# An antibody Fv against a grass NADH dehydrogenase subunit

The target, NADH dehydrogenase [ubiquinone] 1 alpha subcomplex subunit 12 from Poaceae: MSKRLLSRLLGMFQSRTQVGVDKVGNRYFTRVEEVDGTMKERRWVEFKGADQDSTTVPVEWICWLNGCGM

The starting heavy and light variable domains: VH: QVQLQQWGAGLLKPSETLSLTCGVYGESLRGHLWSWVRQPPGKRLEWIGEIAYGGYTNYHPSLKSRVTISLDMSKNQFSLNLTSVTAADTAVYFCARLATTVYDDTRPWGQGTLVTVSS VL: DIQMTQSPSFVSASVGDRVTITCRASQGVSDYLAWYQQKPGKAPKLVIYAADDLGSGVPSRFSGSGSGTEFTLTISSLQPEDFATYYCQHHYNGTSFGQGTKLEIK

Structure prediction before any mutation:
């Protein structure tokens, strides 16, 4: 079963944590789950603009989105 | 729609510097992580490192002392330099987008360049 | 450094078979797990990303599952074009690949 798919379908009913906002208004979120004794963290961006322009994401948030620490 | 094309010299002598370039077509370098990967003949894929616009690089620890990955934003290209090569550096080298800031169902790769280090 | 271990290293199977390949990460990698198919002389091609999402143009006989440290790739009905080497890859604070699983026709 697709765990990512299930998370996405349930995400609108689950709490999320905003961890930041960048200069252009993109917002950065996380949700943490424990799976089989291992912490699994999901990280994503919600773009300010409707066009979801990834070129607006600054490097520190590119890194964070790909697993770097804060 | 995004295409990566790579080029550079494929035959080197020991102690020379490997230099490869990857051109990115169909999107900007901004907002993504861009990687170099290599594959010795008959062996597994080995990640070399990655770069993002804005001053971020990350290199595999075993190669860190010899590797530089650079961007040229005006040409929408990124490059690999690996110094002091030996026969152990013989491999097919690929550029690729292995990570991104968005949902990405494509993950494009360059066509590969065989680099042979004569001994 | 997160090590990725695939099993089995080698599968001999027939067209129509169901094949399952497993990948284990030494530490949790969230959903930052992809599967690639590579044929000789070619660059790898994305099959699965984010643990269980199909890559663009990938047939629905491919599926992924798993989370955290253990992941599987399944081909529900093997086709002639599926004989290749398969790699798992994480991109959780850097990248590494599994050692590969070679899938051959029986």
């Amino acid at each position: 079963m697709s765990k990512r798919l299930l998370s996405r379908l349930l995400g609108m009913f689950q709490s999320r944590t905003q961890v930041g906002v960048d200069k252009v208004g993109n917002r950065y979120f996380t949700r943490v789950e424990e799976v089989d004794g291992t912490m699994k963290e999901r990280r994503w961006v919600e773009f300010k603009g409707a066009d979801q322009d990834s070129t607006t994401v600054p490097v520190e948030w590119i890194c964070w989105l790909n697993g770097c620490g804060m | 729609q995004v295409q990566l094309q790579q080029w550079g010299a494929g035959l080197l002598k020991p102690s020379e510097t490997l230099s490869l370039t990857c051109g990115v077509y169909g999107e900007s370098l901004r907002g993504h992580l861009w990687s170099w990967v290599r594959q010795p003949p008959g062996k597994r894929l080995e990640w070399i490192g990655e770069i993002a616009y804005g001053g971020y690089t990350n290199y595999h620890p075993s190669l860190k002392s010899r590797v530089t990955i650079s961007l040229d934003m005006s040409k929408n290209q990124f490059s690999l330099n690996l110094t002091s090569v030996t026969a152990a550096d013989t491999a097919v080298y690929f550029c690729a987008r292995l990570a991104t800031t968005v949902y990405d169902d494509t993950r494009p790769w360059g066509q590969g360049t065989l680099v042979t280090v004569s001994s | 450094d997160i090590q990725m271990t695939q099993s089995p290293s080698f599968v001999s199977a027939s067209v129509g078979d169901r094949v399952t390949i497993t990948c284990r990460a030494s530490q949790g990698v969230s959903d930052y797990l992809a599967w690639y198919q590579q044929k000789p002389g070619k660059a790898p091609k994305l099959v699965i990303y984010a643990a269980d999402d199909l890559g663009s143009g990938v047939p629905s006989r491919f599926s992924g599952s798993g989370s955290g440290t253990e992941f599987t790739l399944t081909i529900s009905s093997l086709q002639p074009e599926d004989f290749a080497t398969y790699y798992c890859q994480h991109h959780y604070n850097g990248t590494s690949f599994g050692q590969g699983t070679k899938l051959e026709i029986k």

The target site spans a strand carrying K40 and R42, a helical region running to N66, and a loop from G67 to M70. Initially the heavy chain lies mainly against the helical region, while the light chain reaches the strand, L65, N66 and the loop.

All structures and binding effects here are inferred by computation, not observed. Numbering is sequential along each chain. Antibody residues are marked heavy or light, and unmarked residues are the target's. Each mutant is compared with the parent, the best design so far.

## CDR-H3 and the rim of the site

Is heavy Y103F with light A50L predicted to improve on the parent? No, they are roughly equal, and the parent stays. Heavy Y103, in CDR-H3, only grazes R8, whereas phenylalanine settles against hydrophobic V45 and F47. Neighboring heavy T101 loses V57 and I62, perhaps cancelling that gain, and light L50 finds no lasting partner.

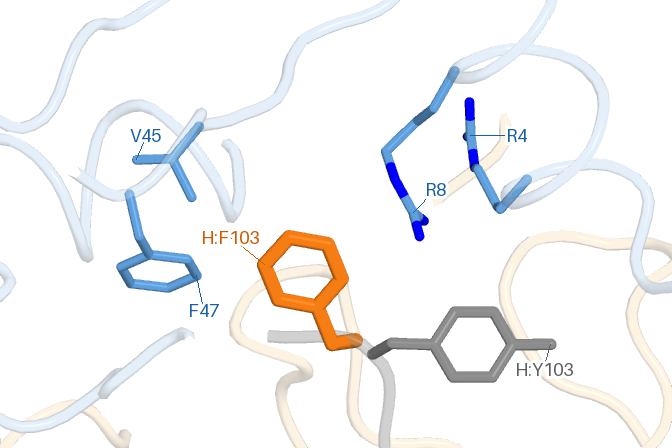
Heavy Y103F with target R4, R8, V45 and F47; close-ups show old side chains gray, new ones orange and target residues blue. The close-ups each come from a single predicted structure, whose polar contacts are dashed; the text counts only contacts that most of the models share.

Does heavy R30K/A99T reduce predicted affinity? No, it seems steady, and neither substitution is kept. In CDR-H1, lysine rests on T55 as arginine did. In CDR-H3, the larger threonine packs against N66, which alanine hardly reached. The pose shifts, trading some contacts on the helical region for others on the strand.

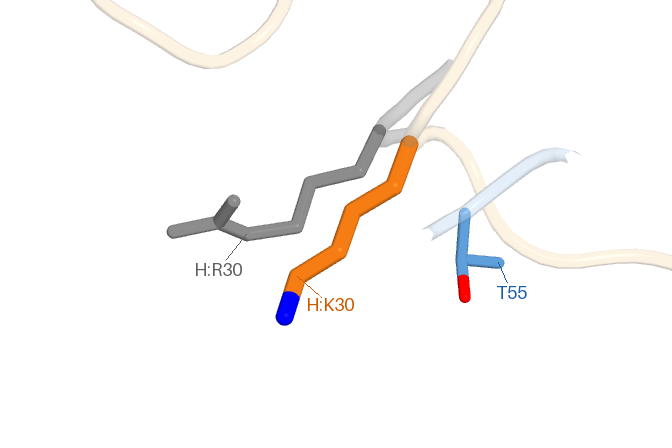
Heavy R30K beside target T55.

Does heavy G54T with light D31N/Y92E reduce modelled binding? Yes, it does. Neutralizing light D31, in CDR-L1, exchanges a salt bridge with K40 for a hydrogen bond to the E41 backbone. Light E92 moves from G67 to C68 and G69, while heavy T54 still only brushes V59. The lost charge pair may matter, but the whole pose also moves.

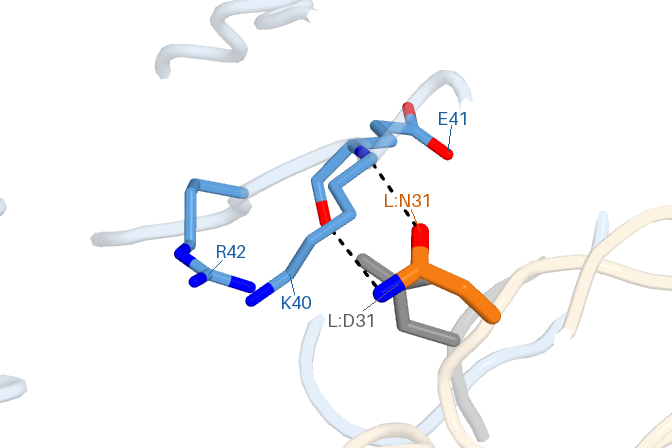
Light D31N near target K40, E41 and R42, with the old binder laid onto the new pose.

Up, down or flat: where does heavy R30M/Y103S with light D53T send predicted binding? Sharply down. No reliable pose emerges. The mutant gives up an arginine on T55, an aromatic ring and an acid near R4, and their effects cannot be separated.

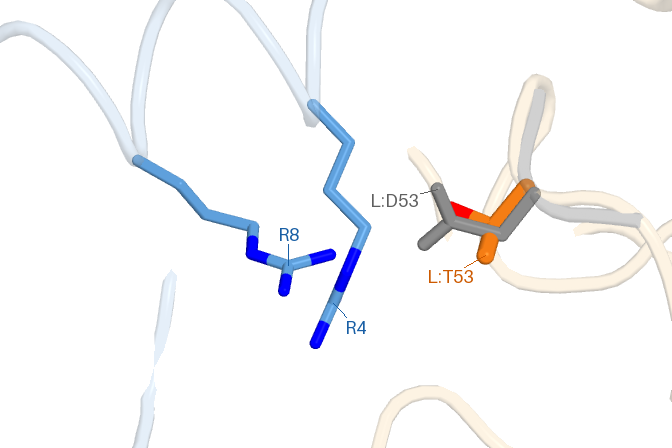
Light D53T near target R4 and R8, with the mutant laid onto the parent's pose.

## The light chain along the strand and helix

Is heavy G54L with light Y32L expected to be an improvement? No, a step backward. Light Y32 hydrogen-bonds to the L65 backbone and packs on N66. Leucine preserves the packing but has no hydroxyl for the bond, a plausible cost. Heavy L54 remains at the fringe of V59.

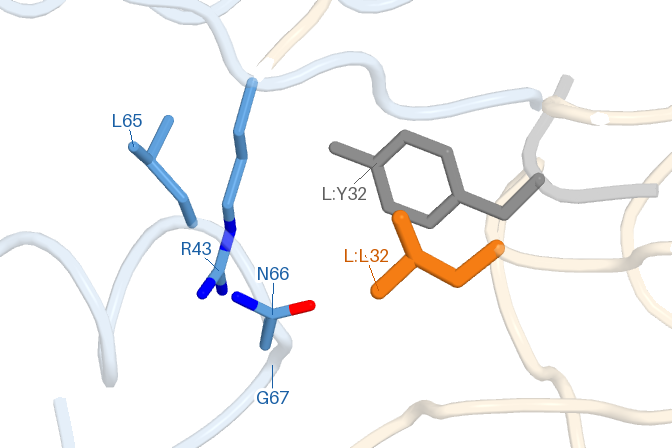
Light Y32L with target R43, L65, N66 and G67.

Does heavy Y103M with light D31K lower computed affinity? Yes, greatly, and the complex cannot be placed with confidence. Lysine puts a positive charge where aspartate paired with K40. Repulsion is a reasonable suspect, though the heavy chain also loses a ring.

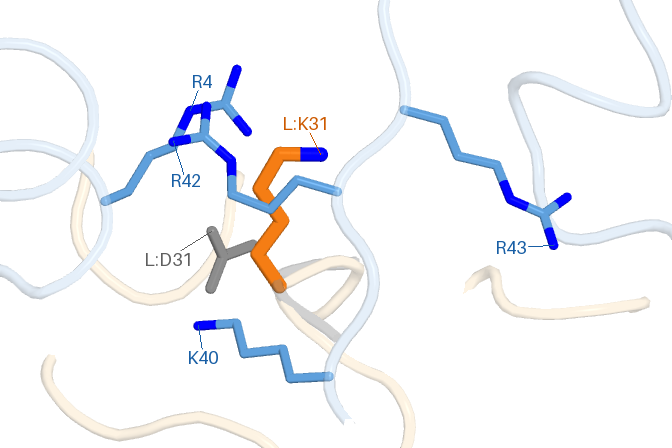
Light D31K near target K40, R42 and R43, with the mutant laid onto the parent's pose.

Does heavy R30K/A99T with light A50F reduce predicted binding? No, it increases it, and this mutant becomes the parent. In CDR-L2, where alanine only skimmed R4, light F50 lies against R42, a pairing that suits an aromatic ring and a flat, charged group. Heavy K30 stays on T55, heavy T99 hydrogen-bonds to N66, and the shifted pose brings heavy Y103 onto V45, F47 and S54. The heavy pair alone was neutral, so phenylalanine appears to make the difference in this background.

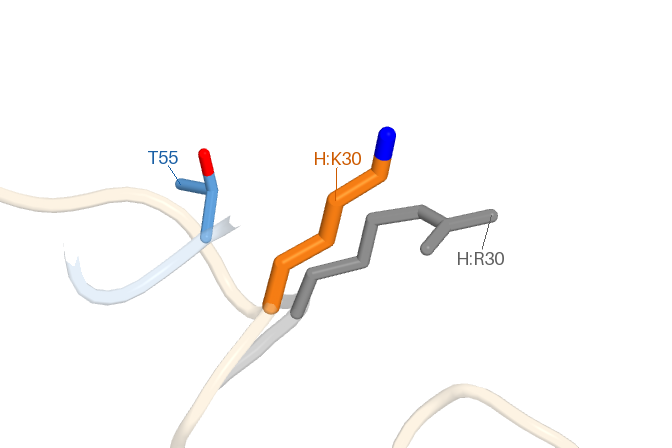
Heavy R30K and target T55.

## CDR-H2 and its surroundings

Does heavy Y53P with light Y32H move modelled binding up, down or nowhere? Far down. In this parent, light Y32 hydrogen-bonds to R43 and packs on G67, but the shorter histidine rests only on N66. Heavy Y53 has little contact to lose, though proline may distort CDR-H2. Heavy Y103 also slips off V57 and L65.

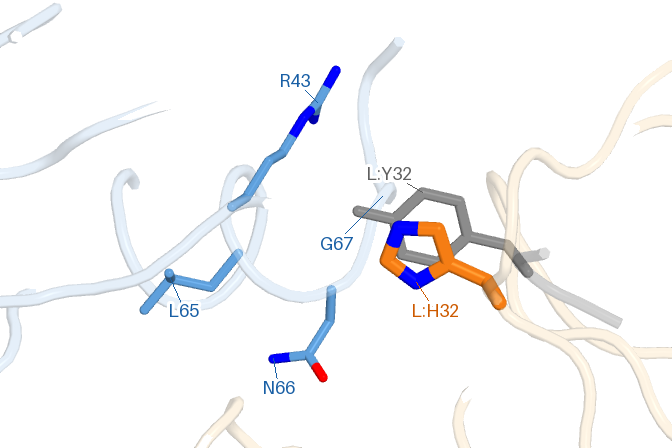
Light Y32H with target R43, L65, N66 and G67.

Should we expect heavy Y56V with light D31F/D52G to beat the parent? No, it is predicted to do worse. Heavy Y56 covers sulfur-bearing C63, C68 and M70, while the small valine reaches only V59. Salt bridges from light D31 to R42 and light D52 to K40 both vanish. New packing by light F31 on T38 and K40 apparently cannot compensate.

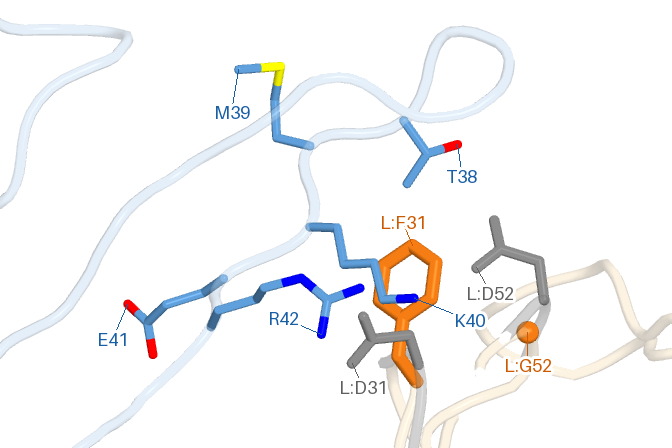
Light D31F/D52G along target T38 to R42.

Does heavy T57R/D104S reduce predicted affinity? No, it seems to rise, and both substitutions pass into the new parent. Neither position, in CDR-H2 and CDR-H3 respectively, touches the target steadily before or after. The binder becomes more positive and its loops may settle differently, but contacts do not explain the gain.

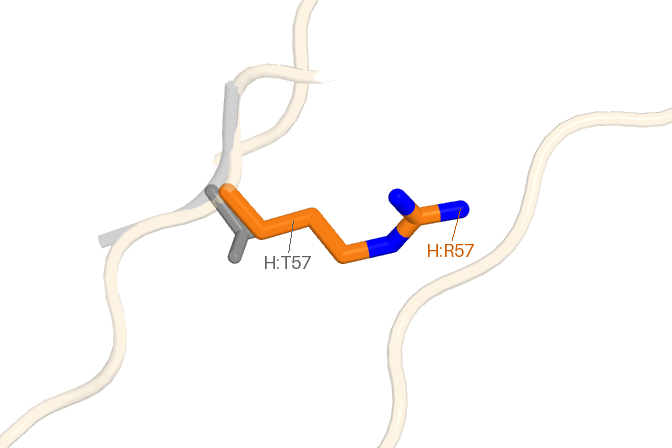
Heavy T57R, with no target residue close enough to draw.

## Around N66 and the adjoining loop

Does heavy Y56R with light H91V weaken computed binding? Yes, severely, leaving no trustworthy pose. A charged side chain replaces the ring on C63 and C68. In CDR-L3, valine cannot make the side-chain hydrogen bond that light H91 offers the N66 backbone. Either loss could be responsible.

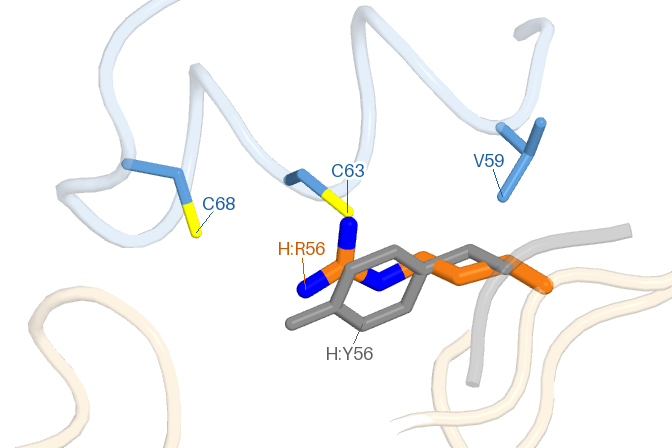
Heavy Y56R with target V59, C63 and C68.

For heavy L33P with light N93G, is predicted binding up, down or flat? Steeply down. Yet heavy P33 retains leucine's packing on N66 and adds C68, and light G93 keeps the backbone hydrogen bond to G67. The contacts offer no explanation, though proline and glycine can both alter a loop's preferred shape.

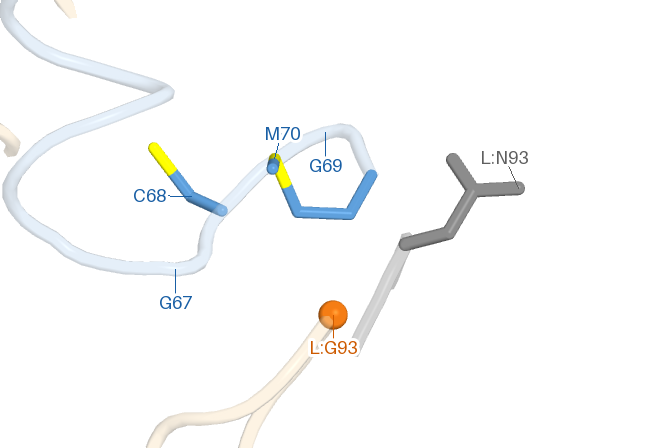
Light N93G beside target G67, C68, G69 and M70.

## The hydrophobic patch and the N66 edge

Is heavy Y103W with light Y32S a predicted improvement? No, a long step backward. Heavy Y103 now spans V45, F47, S54, V57 and L65, while tryptophan holds only V45 and S54, suggesting a poorer fit for the larger ring. Light S32 also loses tyrosine's faint contact with R43 and G67.

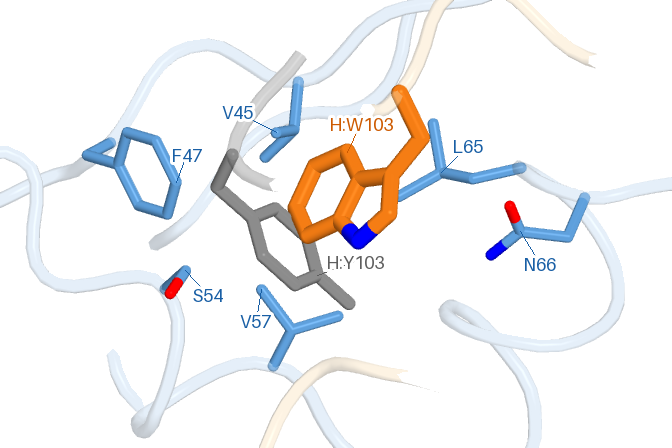
Heavy Y103W among target V45, F47, S54, V57 and L65, with the old binder laid onto the new pose.

Does light Y32T/H91P cost modelled affinity? Yes, a great deal. Light P91 packs on N66 but loses histidine's hydrogen bond to its backbone, which light T32 now supplies. The pose shifts, however, taking heavy L33 off N66 and heavy Y56 off both cysteines. Replacing one bond seems insufficient when the surrounding packing goes.

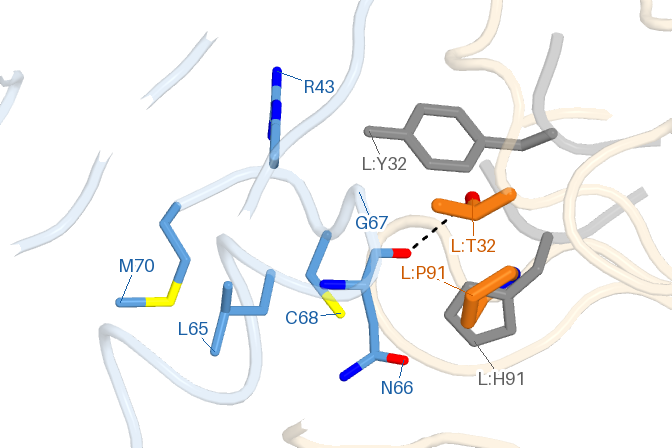
Light Y32T/H91P near target R43 and L65 to C68.

Does heavy T101I/V102I with light Y92F reduce expected binding? Yes, drastically. Heavy I101 adds S54 and V57 to threonine's contact with L65, heavy I102 moves from W44 to F47, and light F92 stays on M70. In the shifted pose, heavy Y103 loses V45, V57 and L65, so its bulkier neighbors may be crowding it out.

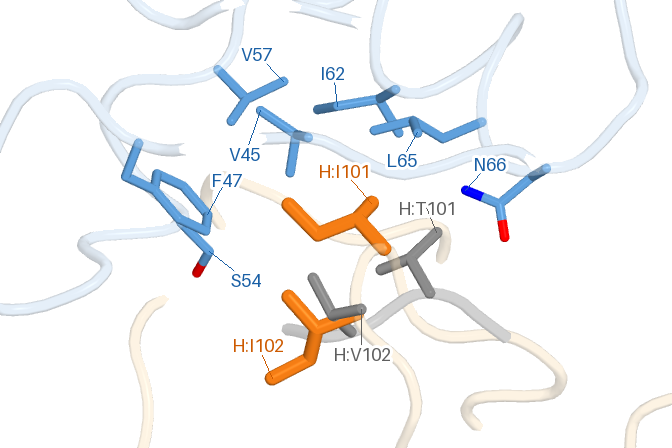
Heavy T101I/V102I with target V45, F47, S54, V57 and L65.

Up, down or flat: what is predicted for heavy T99N with light H91Y? Down. Heavy N99 both packs on and hydrogen-bonds to N66, as threonine does. The larger light Y91 loses histidine's backbone bond and scarcely meets N66, making it the likelier cause, though it is not tested alone.

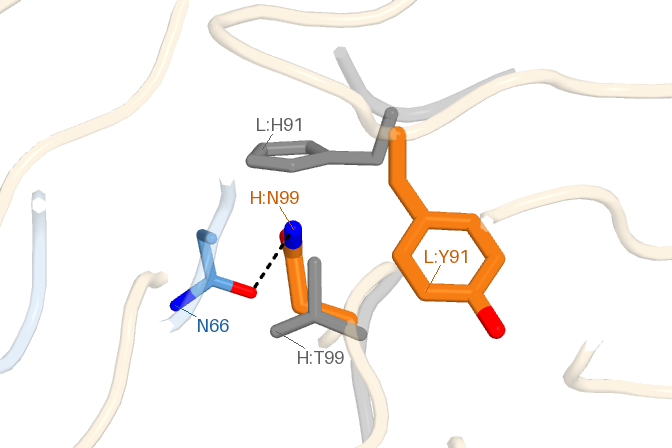
Heavy T99N and light H91Y at target N66, with the old binder laid onto the new pose.

## What the target asks of a binder

The best design carries heavy R30K/T57R/A99T/D104S and light A50F. It is predicted to bind far better than the start, with moderate confidence in the modelled interface.

Its sequence: VH: QVQLQQWGAGLLKPSETLSLTCGVYGESLKGHLWSWVRQPPGKRLEWIGEIAYGGYRNYHPSLKSRVTISLDMSKNQFSLNLTSVTAADTAVYFCARLTTTVYSDTRPWGQGTLVTVSS VL: DIQMTQSPSFVSASVGDRVTITCRASQGVSDYLAWYQQKPGKAPKLVIYFADDLGSGVPSRFSGSGSGTEFTLTISSLQPEDFATYYCQHHYNGTSFGQGTKLEIK

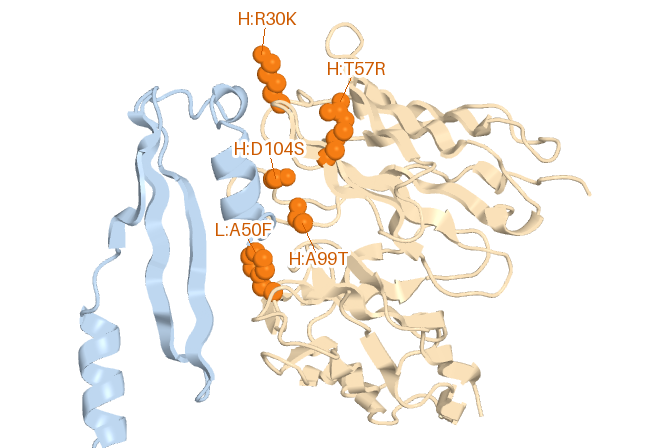
The final complex, with target pale blue, binder pale orange and side chains that differ from the start as orange spheres.

The predictions favor tyrosine at heavy 103 on the patch around V45, F47, V57 and L65, with compact neighbors at heavy 101 and 102. They favor another ring at heavy 56 over C63 and C68. At N66, they favor a small polar residue at heavy 99, leucine at heavy 33 and histidine at light 91 to bond with the backbone. The basic strand suits acids at light 31, 52 and 53, near K40 and R42, alongside phenylalanine at light 50. Heavy R57 and S104 are favored as a pair, for reasons unknown.

The predictions argue against removing or reversing those acidic charges, shrinking light Y32, replacing light H91, enlarging the CDR-H3 tip or introducing proline into these loops. Each warning comes from mutants with several substitutions, so the blame on any single position remains tentative.